The target is a putative universal stress protein from Paenibacillaceae.

Target sequence: MFDKMVIALDGSQLSPKVQEAAILFARENKSSLTFVHVVKELPAYVTSQLVFMVHDVQTEYLEEAKKYGQELLDQACKAAEKEGVQCEAILLQGDPANELLALVKEKNADLIMMGSRGLGDFKELMLGSVSHRITQLAPCPVFIIK

Starting minibinder sequence: MSDKIKIIEVDLPGADEPITIVFNIKEDGSNPVLILDWTEKIVGPILKVAEWMVEEAKKGNYEDIDERAQKFAASLN

The two are predicted to dock like this:
Amino acid sequence: MFDKMVIALDGSQLSPKVQEAAILFARENKSSLTFVHVVKELPAYVTSQLVFMVHDVQTEYLEEAKKYGQELLDQACKAAEKEGVQCEAILLQGDPANELLALVKEKNADLIMMGSRGLGDFKELMLGSVSHRITQLAPCPVFIIK
Amino acid sequence: MSDKIKIIEVDLPGADEPITIVFNIKEDGSNPVLILDWTEKIVGPILKVAEWMVEEAKKGNYEDIDERAQKFAASLN
Repeated sequence: MFDKMVIALDGSQLSPKVQEAAILFARENKSSLTFVHVVKELPAYVTSQLVFMVHDVQTEYLEEAKKYGQELLDQACKAAEKEGVQCEAILLQGDPANELLALVKEKNADLIMMGSRGLGDFKELMLGSVSHRITQLAPCPVFIIK
Repeated sequence: MSDKIKIIEVDLPGADEPITIVFNIKEDGSNPVLILDWTEKIVGPILKVAEWMVEEAKKGNYEDIDERAQKFAASLN
């Protein structure tokens, strides 16, 4: 069980904890890991307000975000390989929840692992918008790391 | 939306305090959601509890899942 795992890394302060938990879990279970980062697109209303801006500014924003995301994934995969865990890394662009759900289905993943983002220490579950949508819609078990 | 989220506390070998697990009962009774406190000490035990809960969800066995999960976790000691 849990042979193929998708690990969502959003670049937040929780990403190192999610990465470490995923590697430890996969080492214990001999799972394969797919690390994923989703570069968010600009909101449609922001894009329409920027119609008179220099095109290169938008391109540079996306290139820097992609560069950061690729570095995050490269470090995660190197850490997994150092522990003898099989991994791949995938950089996506779009709506994080939609892209993650599509990837889980495409990979036929047994598990998706992600951070809680904004979760408090209280009994009540307080999830970020992405993790809340994944919790509701994922076609596999969801592990949320605190 | 109805409350489909259940908060479960289990005692595990190697843990100083109960571990909180969040169990989401989906509309079709499949693919439970777990929120896990992770430490290196409990990776093995928590994996076993998670696997047990997924198997129970696949069978549709949600009744008294709190008590049954605690009993299963205790059996790992």

Every structure and binding outcome described here is computed rather than measured.

## Step 1: V33I/I35V/V54L

In the starting binder, our first incumbent, strand residue V33 rests against target T135 and V142, and I35 against L125 and I144. Helix residue V54 meets target M1, F2 and P141. In simulations of the complex, V33I/I35V/V54L is predicted to bind less favorably than the incumbent, which stays.

V35 adds target K146, but I33 loses V142 and L54 loses M1. Both enlarged side chains lose a partner, suggesting that the extra bulk fits poorly.

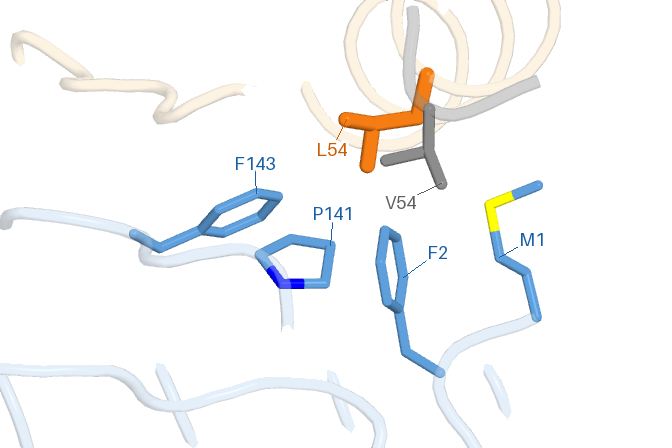
V54L beside target M1, F2, P141 and F143, with the old side chain gray, the new one orange and target residues blue. Throughout, dashed lines are the polar contacts of just the one model drawn; the text goes by what most predictions agree on, which may be fewer bonds.

## Step 2: I35K/L36S/E55K

Binder I35 touches target L125 and I144, L36 touches F143 and pairs its backbone with I144, and helix residue E55 touches M1. After I35K/L36S/E55K, the binder is predicted to hold on far more loosely than the incumbent, and the variant is dropped.

No reliable pose emerges. Lysine and serine probably suit this hydrophobic surface badly, though the charge reversal at 55 may contribute.

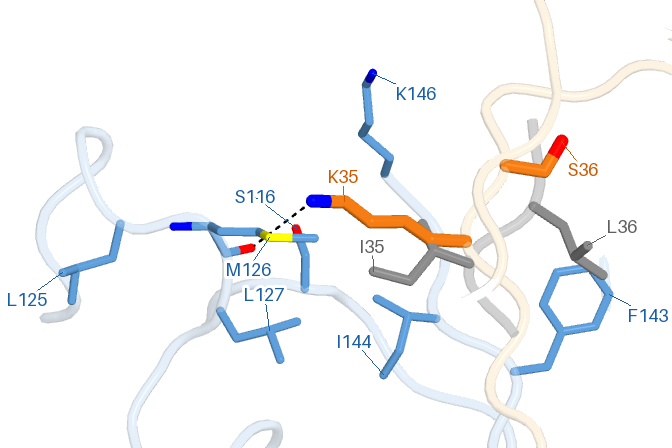
L36S and I35K, with target residues including L125, F143, I144 and K146.

## Step 3: P32H/G44D/L47D

Binder loop residue P32 shares a backbone hydrogen bond with target V142. On the binder's first helix, G44 grazes target E28, and L47 nestles among F2, F25, E28 and N29. P32H/G44D/L47D versus the incumbent: far weaker in prediction, and not kept.

The binder cannot be placed with confidence. Aspartates near target E28 plausibly bring repulsion, while removing the leucine takes a hydrophobic partner from the phenylalanines.

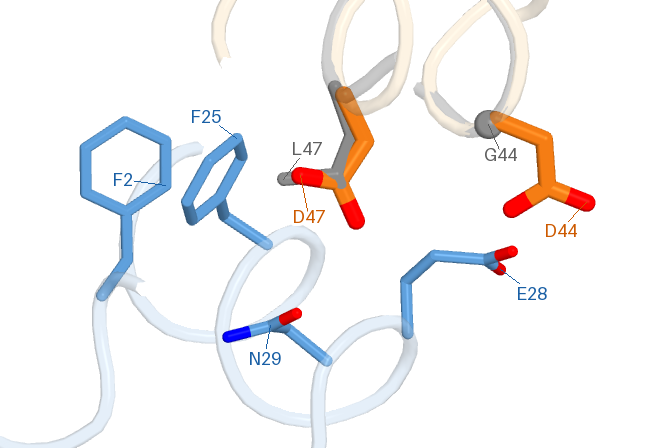
L47D and G44D laid onto the earlier design's pose, with target F2, F25, E28 and N29.

## Step 4: K26M/L36K/E51D

Binder loop residue K26 hydrogen-bonds to the backbone of target A138, L36 engages F143 and I144, and helix residue E51 lies against M1 and F2. I'd call K26M/L36K/E51D a heavy loser for predicted binding, so the incumbent stands.

There is no trustworthy pose to inspect. A charge beside target F143 is one suspect, and methionine's inability to donate lysine's hydrogen bond is another.

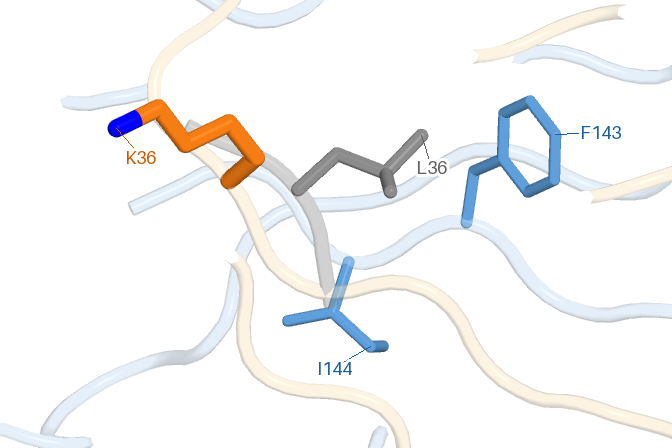
L36K with target F143 and I144.

## Step 5: N31A/L34K/I35F

Binder loop residue N31 hydrogen-bonds to the backbone of target P139 and touches C140 and P141. Binder L34 pairs its backbone with target V142 and I144 and leans on F143, while I35 meets L125 and I144. Here is the call for N31A/L34K/I35F: predicted binding is sharply down, and nothing carries forward.

The pose is again uncertain. Burying a lysine in the middle of the paired strand is probably costly, although its effect is not isolated.

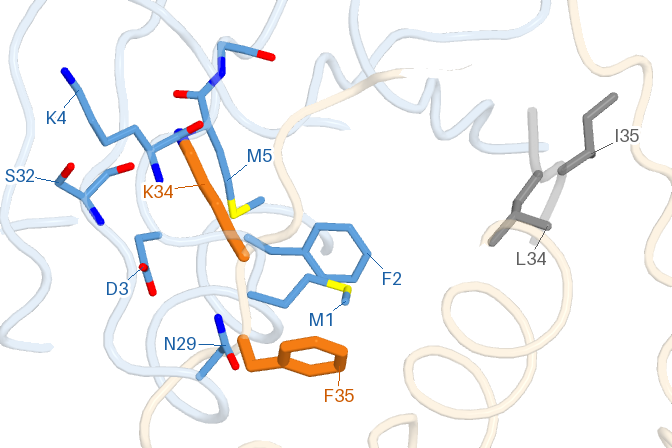
L34K and I35F laid onto the earlier design's pose, with target residues including M1, F2, M5 and N29.

## Step 6: N31Q/I35V/W38Y

The binder is changed by N31Q/I35V/W38Y. Beforehand, N31 contacts target P139, C140 and P141, I35 contacts L125 and I144, and loop residue W38 lies against A21, F25 and I145. What follows for predicted binding is enhancement, and this variant becomes the incumbent.

Q31 touches target A138 and hydrogen-bonds to the C140 backbone, V35 meets I144 and K146, and Y38 meets A21, L24 and F25. Among other changes, binder D37 gains a salt bridge with target K17. The smaller ring may let this loop settle against the target helix, but the three mutations share the credit.

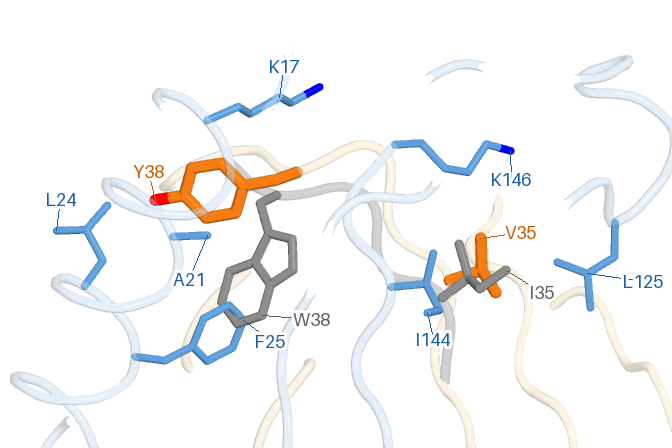
W38Y and I35V with target K17, A21, L24, F25, L125, I144 and K146.

## Step 7: N24L/V33I/A69L

Binder strand residue N24 hydrogen-bonds to the backbone of target T135, and V33 touches T135 and V142. A69, on the binder's second helix, has no lasting contact. In simulations, N24L/V33I/A69L is predicted to bind less favorably than the incumbent and is set aside.

Although binder Y38 gains a hydrogen bond to target E20, the new leucine at 24 only brushes T135 and Q136, and I33 again loses V142. Giving up asparagine's hydrogen bond and crowding position 33 could both hurt.

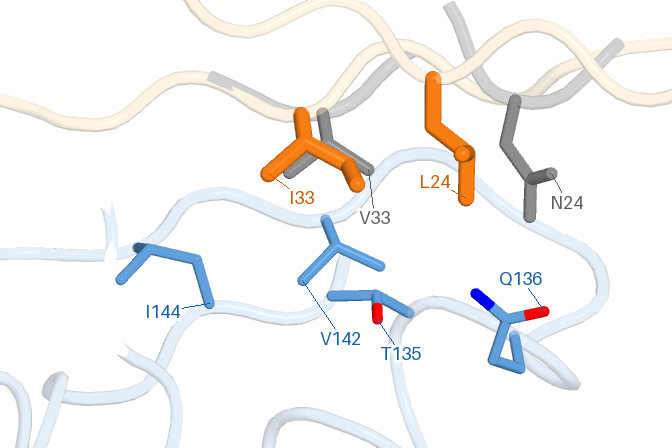
V33I and N24L with target T135, Q136, V142 and I144.

## Step 8: I42N/V49A/K58E

Binder I42 sits in a loop, and V49 and K58 in the first helix. None consistently touches the target. After I42N/V49A/K58E, the binder is predicted to hold on more tightly than the incumbent, and replaces it.

The new residues also stay off the target. Binder V54 regains target P141, lost in step 6, while K26 gives up a hydrogen bond to Q136. These contacts do not explain the gain.

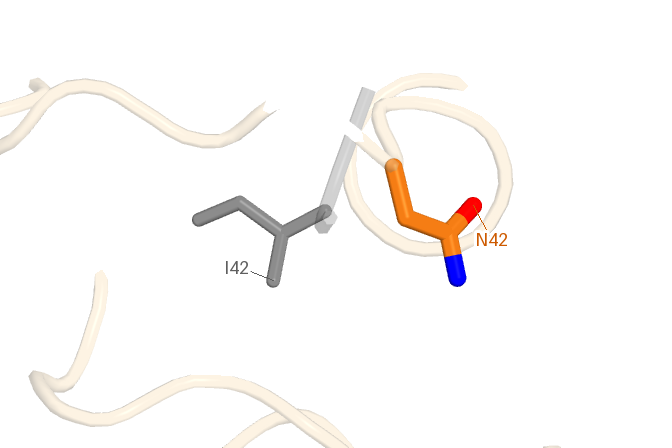
I42N, with the old binder laid onto the new pose and no target residue near enough to draw.

## Step 9: V35T/L36R/E55M

In the incumbent, V35 touches target L125, I144 and K146. Binder L36 pairs its backbone with target I144 and K146 and rests on I145, while E55 skims M1. V35T/L36R/E55M versus the incumbent: far weaker as modelled, and discarded.

No dependable pose is found. Arginine joins serine and lysine in suggesting that position 36 tolerates polar side chains poorly, though none is tested alone.

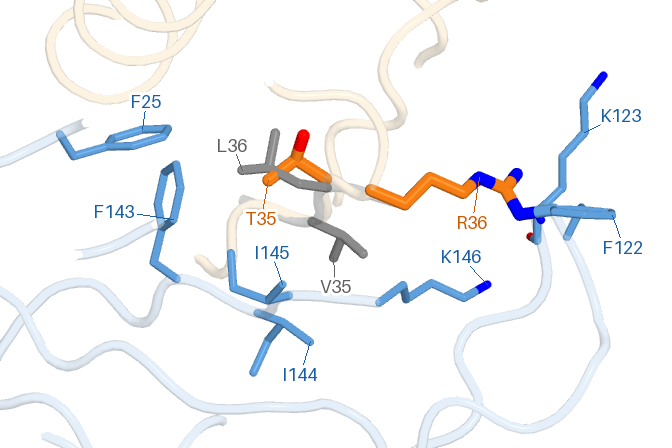
L36R and V35T, with target residues including F25, F143, I144, I145 and K146.

## Step 10: K26N/V33A/I46Y

Binder K26 now has no stable contact, V33 touches target T135 and V142, and helix residue I46 touches F25. I'd call K26N/V33A/I46Y a predicted winner for binding, and it takes over as incumbent.

N26 stays clear, A33 keeps target V142, and Y46 keeps F25. Binder V35 loses target L125, but Y38 gains hydrogen bonds to E20 and the backbones of K17 and A21. A smaller residue at 33 may ease the strand's fit, and an aromatic ring may suit target F25.

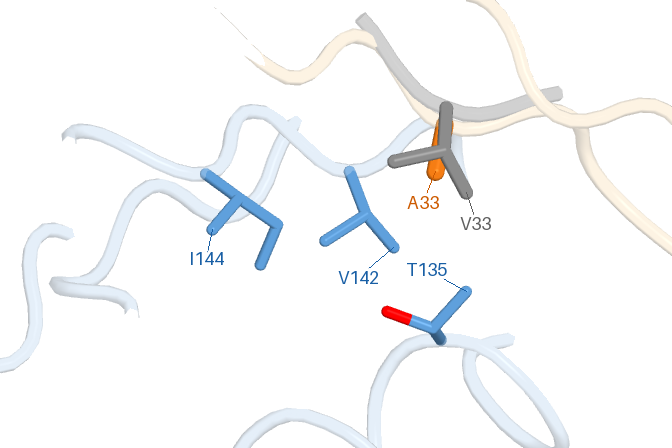
V33A with target T135, V142 and I144.

## Step 11: I7L/E27P/D37I

Binder I7, on the first strand, touches target L125, and loop residue E27 has no regular partner. Loop residue D37 forms the salt bridge with target K17 and touches K146. Here is the call for I7L/E27P/D37I: computed binding is steeply down, and the incumbent remains.

L7 loses contact, I37 meets target I144 and K146, and the pose shifts. Binder L36 now pairs with target V142, and Q31 leaves P139, C140 and P141. Losing the salt bridge may let the strand slide.

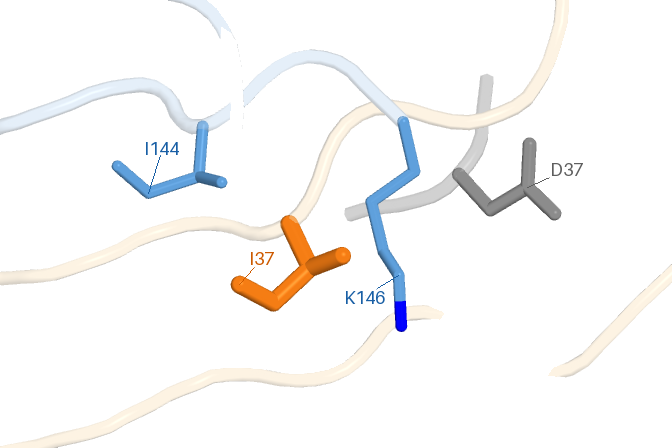
D37I with target I144 and K146, the old binder laid onto the new pose.

## Step 12: E27D/A33S/D37V

The binder is changed by E27D/A33S/D37V. Beforehand, E27 is off the interface, A33 touches target V142, and D37 engages K17 and K146. What follows for predicted binding is severe impairment, so the variant is dropped.

S33 hydrogen-bonds to the backbones of target T135 and Q136, and V37 touches L125 and K146. The pose shifts much as in step 11, strengthening the inference that aspartate 37 keeps the strand in register.

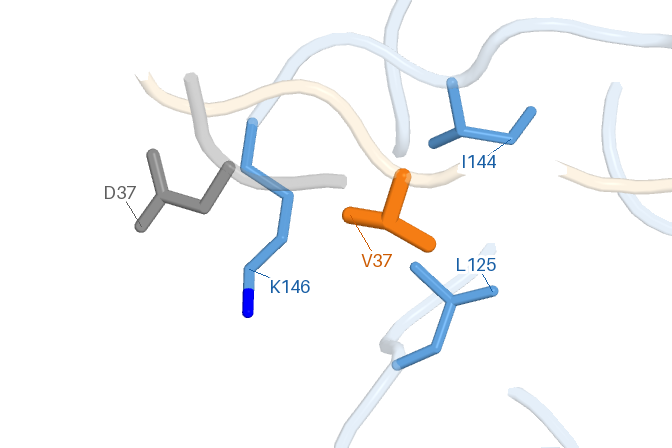
D37V with target L125, I144 and K146, the old binder laid onto the new pose.

## Step 13: N26K/D37E/A49V

Binder N26 and A49, both without steady contacts, revert to their starting residues, while D37, the partner of target K17, lengthens. In simulations, N26K/D37E/A49V is predicted to bind far less favorably than the incumbent and is not kept.

K26 hydrogen-bonds to the backbone of target Q136, and E37 bridges to K146 instead of K17. Binder Y38 also loses target K17, and Q31 loses P141. Side-chain length at 37 seems to matter as well as charge, though the reversions may contribute.

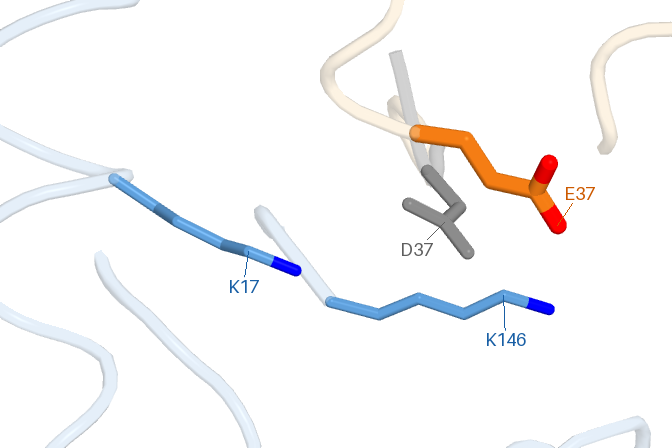
D37E with target K17 and K146.

## Step 14: N24L/L34F/L47W

Binder N24 bonds to the backbone of target T135, L34 lies on F143 within the paired strand, and L47 sits among F2, F25, E28 and N29. After N24L/L34F/L47W, the binder is expected to hold on far more loosely than the incumbent, which stays.

The prediction settles on no convincing pose. The aromatic replacements are hydrophobic but may be too large for the leucine sites.

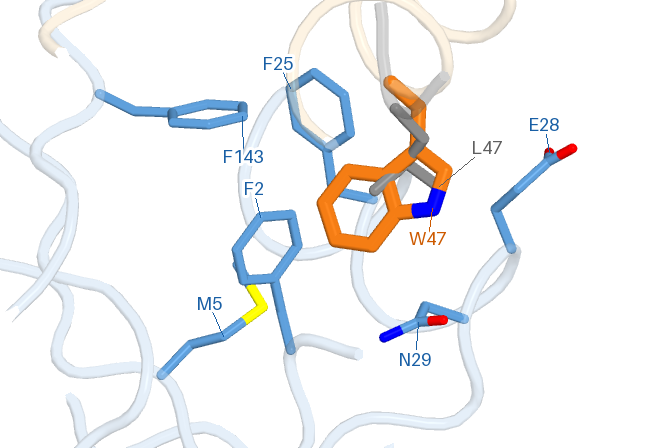
L47W with target F2, M5, F25, E28, N29 and F143.

## Step 15: A33I/D37E/Y46V

Binder A33 touches target V142, D37 engages K17 and K146, and Y46 rests on F25. A33I/D37E/Y46V versus the incumbent: weaker in prediction, and set aside.

I33 touches target T135 and V142, and V46 keeps F25, but E37 retains only K146. Binder Y38 loses target I145 and its bonds to the K17 and A21 backbones. Glutamate again appears to unsettle the neighboring tyrosine.

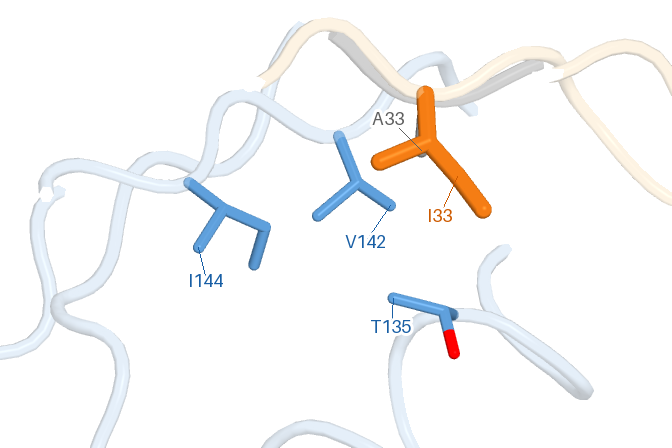
A33I with target T135, V142 and I144.

## Step 16: L34A/D37E/L47A

Binder L34 pairs with target V142 and I144 and touches F143, D37 bridges to K17, and L47 contacts F2, F25, E28 and N29. I'd call L34A/D37E/L47A a predicted loser by a wide margin, leaving the incumbent in place.

A34 preserves its contacts, but A47 reaches only target F25, and E37 only K146. Binder Y46 loses target F25, and Y38 its bonds to the target backbone. An underfilled site at 47 probably compounds the missing salt bridge.

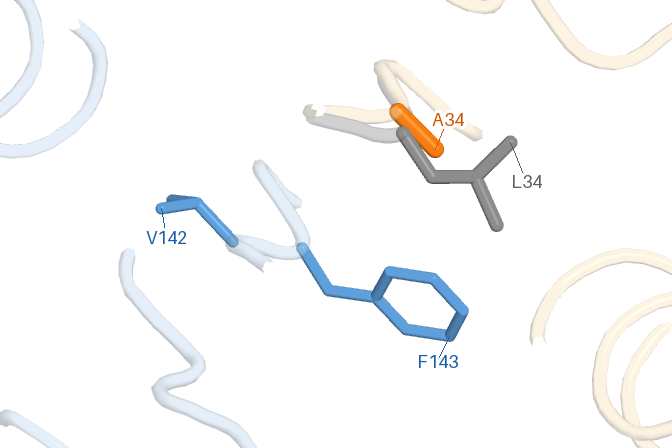
L34A with target V142 and F143.

## Step 17: P32I/L36M/K41H

Binder P32 pairs with target V142, L36 pairs with I144 and K146 and touches I145, and loop residue K41 grazes target L24. Here is the call for P32I/L36M/K41H: predicted binding is far down, and the incumbent stands.

The backbone pairing survives, I32 adds target P141, and M36 adds F25 and F143. However, H41 has no steady contact, and binder Q31 leaves target P139, C140 and P141. Proline's rigidity may be what positions Q31, and added contacts need not make up for that loss.

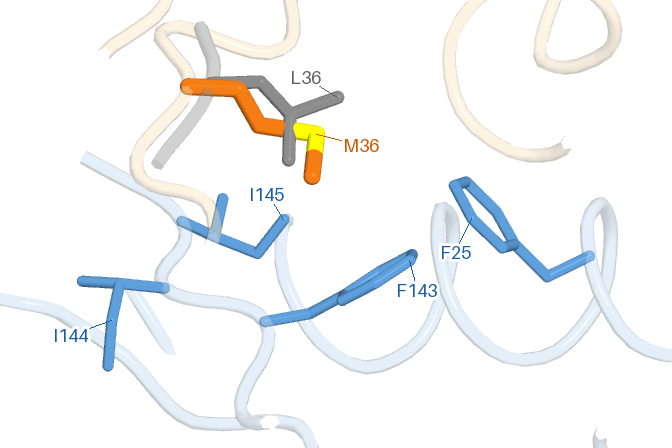
L36M with target F25, F143, I144 and I145.

## What the target wants

The best design comes from step 10 and is predicted to bind far better than the start. It carries K26N/N31Q/V33A/I35V/W38Y/I42N/I46Y/V49A/K58E.

Final sequence: MSDKIKIIEVDLPGADEPITIVFNINEDGSQPALVLDYTEKNVGPYLKAAEWMVEEAEKGNYEDIDERAQKFAASLN

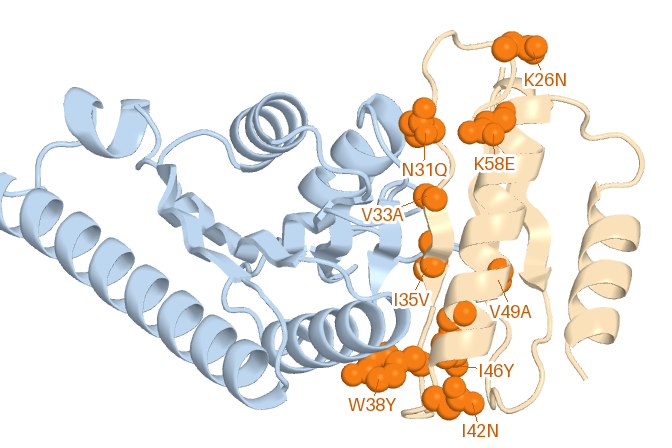
The final complex, with the target pale blue, the binder pale orange and side chains that differ from the start as orange spheres.

The predictions favor a binder strand whose backbone pairs with target V142, I144 and K146. Because mutations always come in groups, each side-chain preference is an inference. The favored strand has a small A33 followed by aliphatic L34, V35 and L36. Ahead of it, binder Q31 and P32 meet the target stretch from P139 to V142, and N24 bonds to the T135 backbone.

In the following binder loop, the predictions favor a short acidic D37 for target K17, and Y38 to combine ring packing with hydrogen bonds to the target helix. On the binder helix, V43, Y46, L47, A50 and V54 form a hydrophobic face over target F2, F25 and their neighbors.

The predictions disfavor polar or charged side chains at binder positions 33 to 36, isoleucine at 33, and leucine at 24. They also argue against replacing P32, making L34 or L47 much larger or smaller, putting a charge at 47, or exchanging D37, even for glutamate.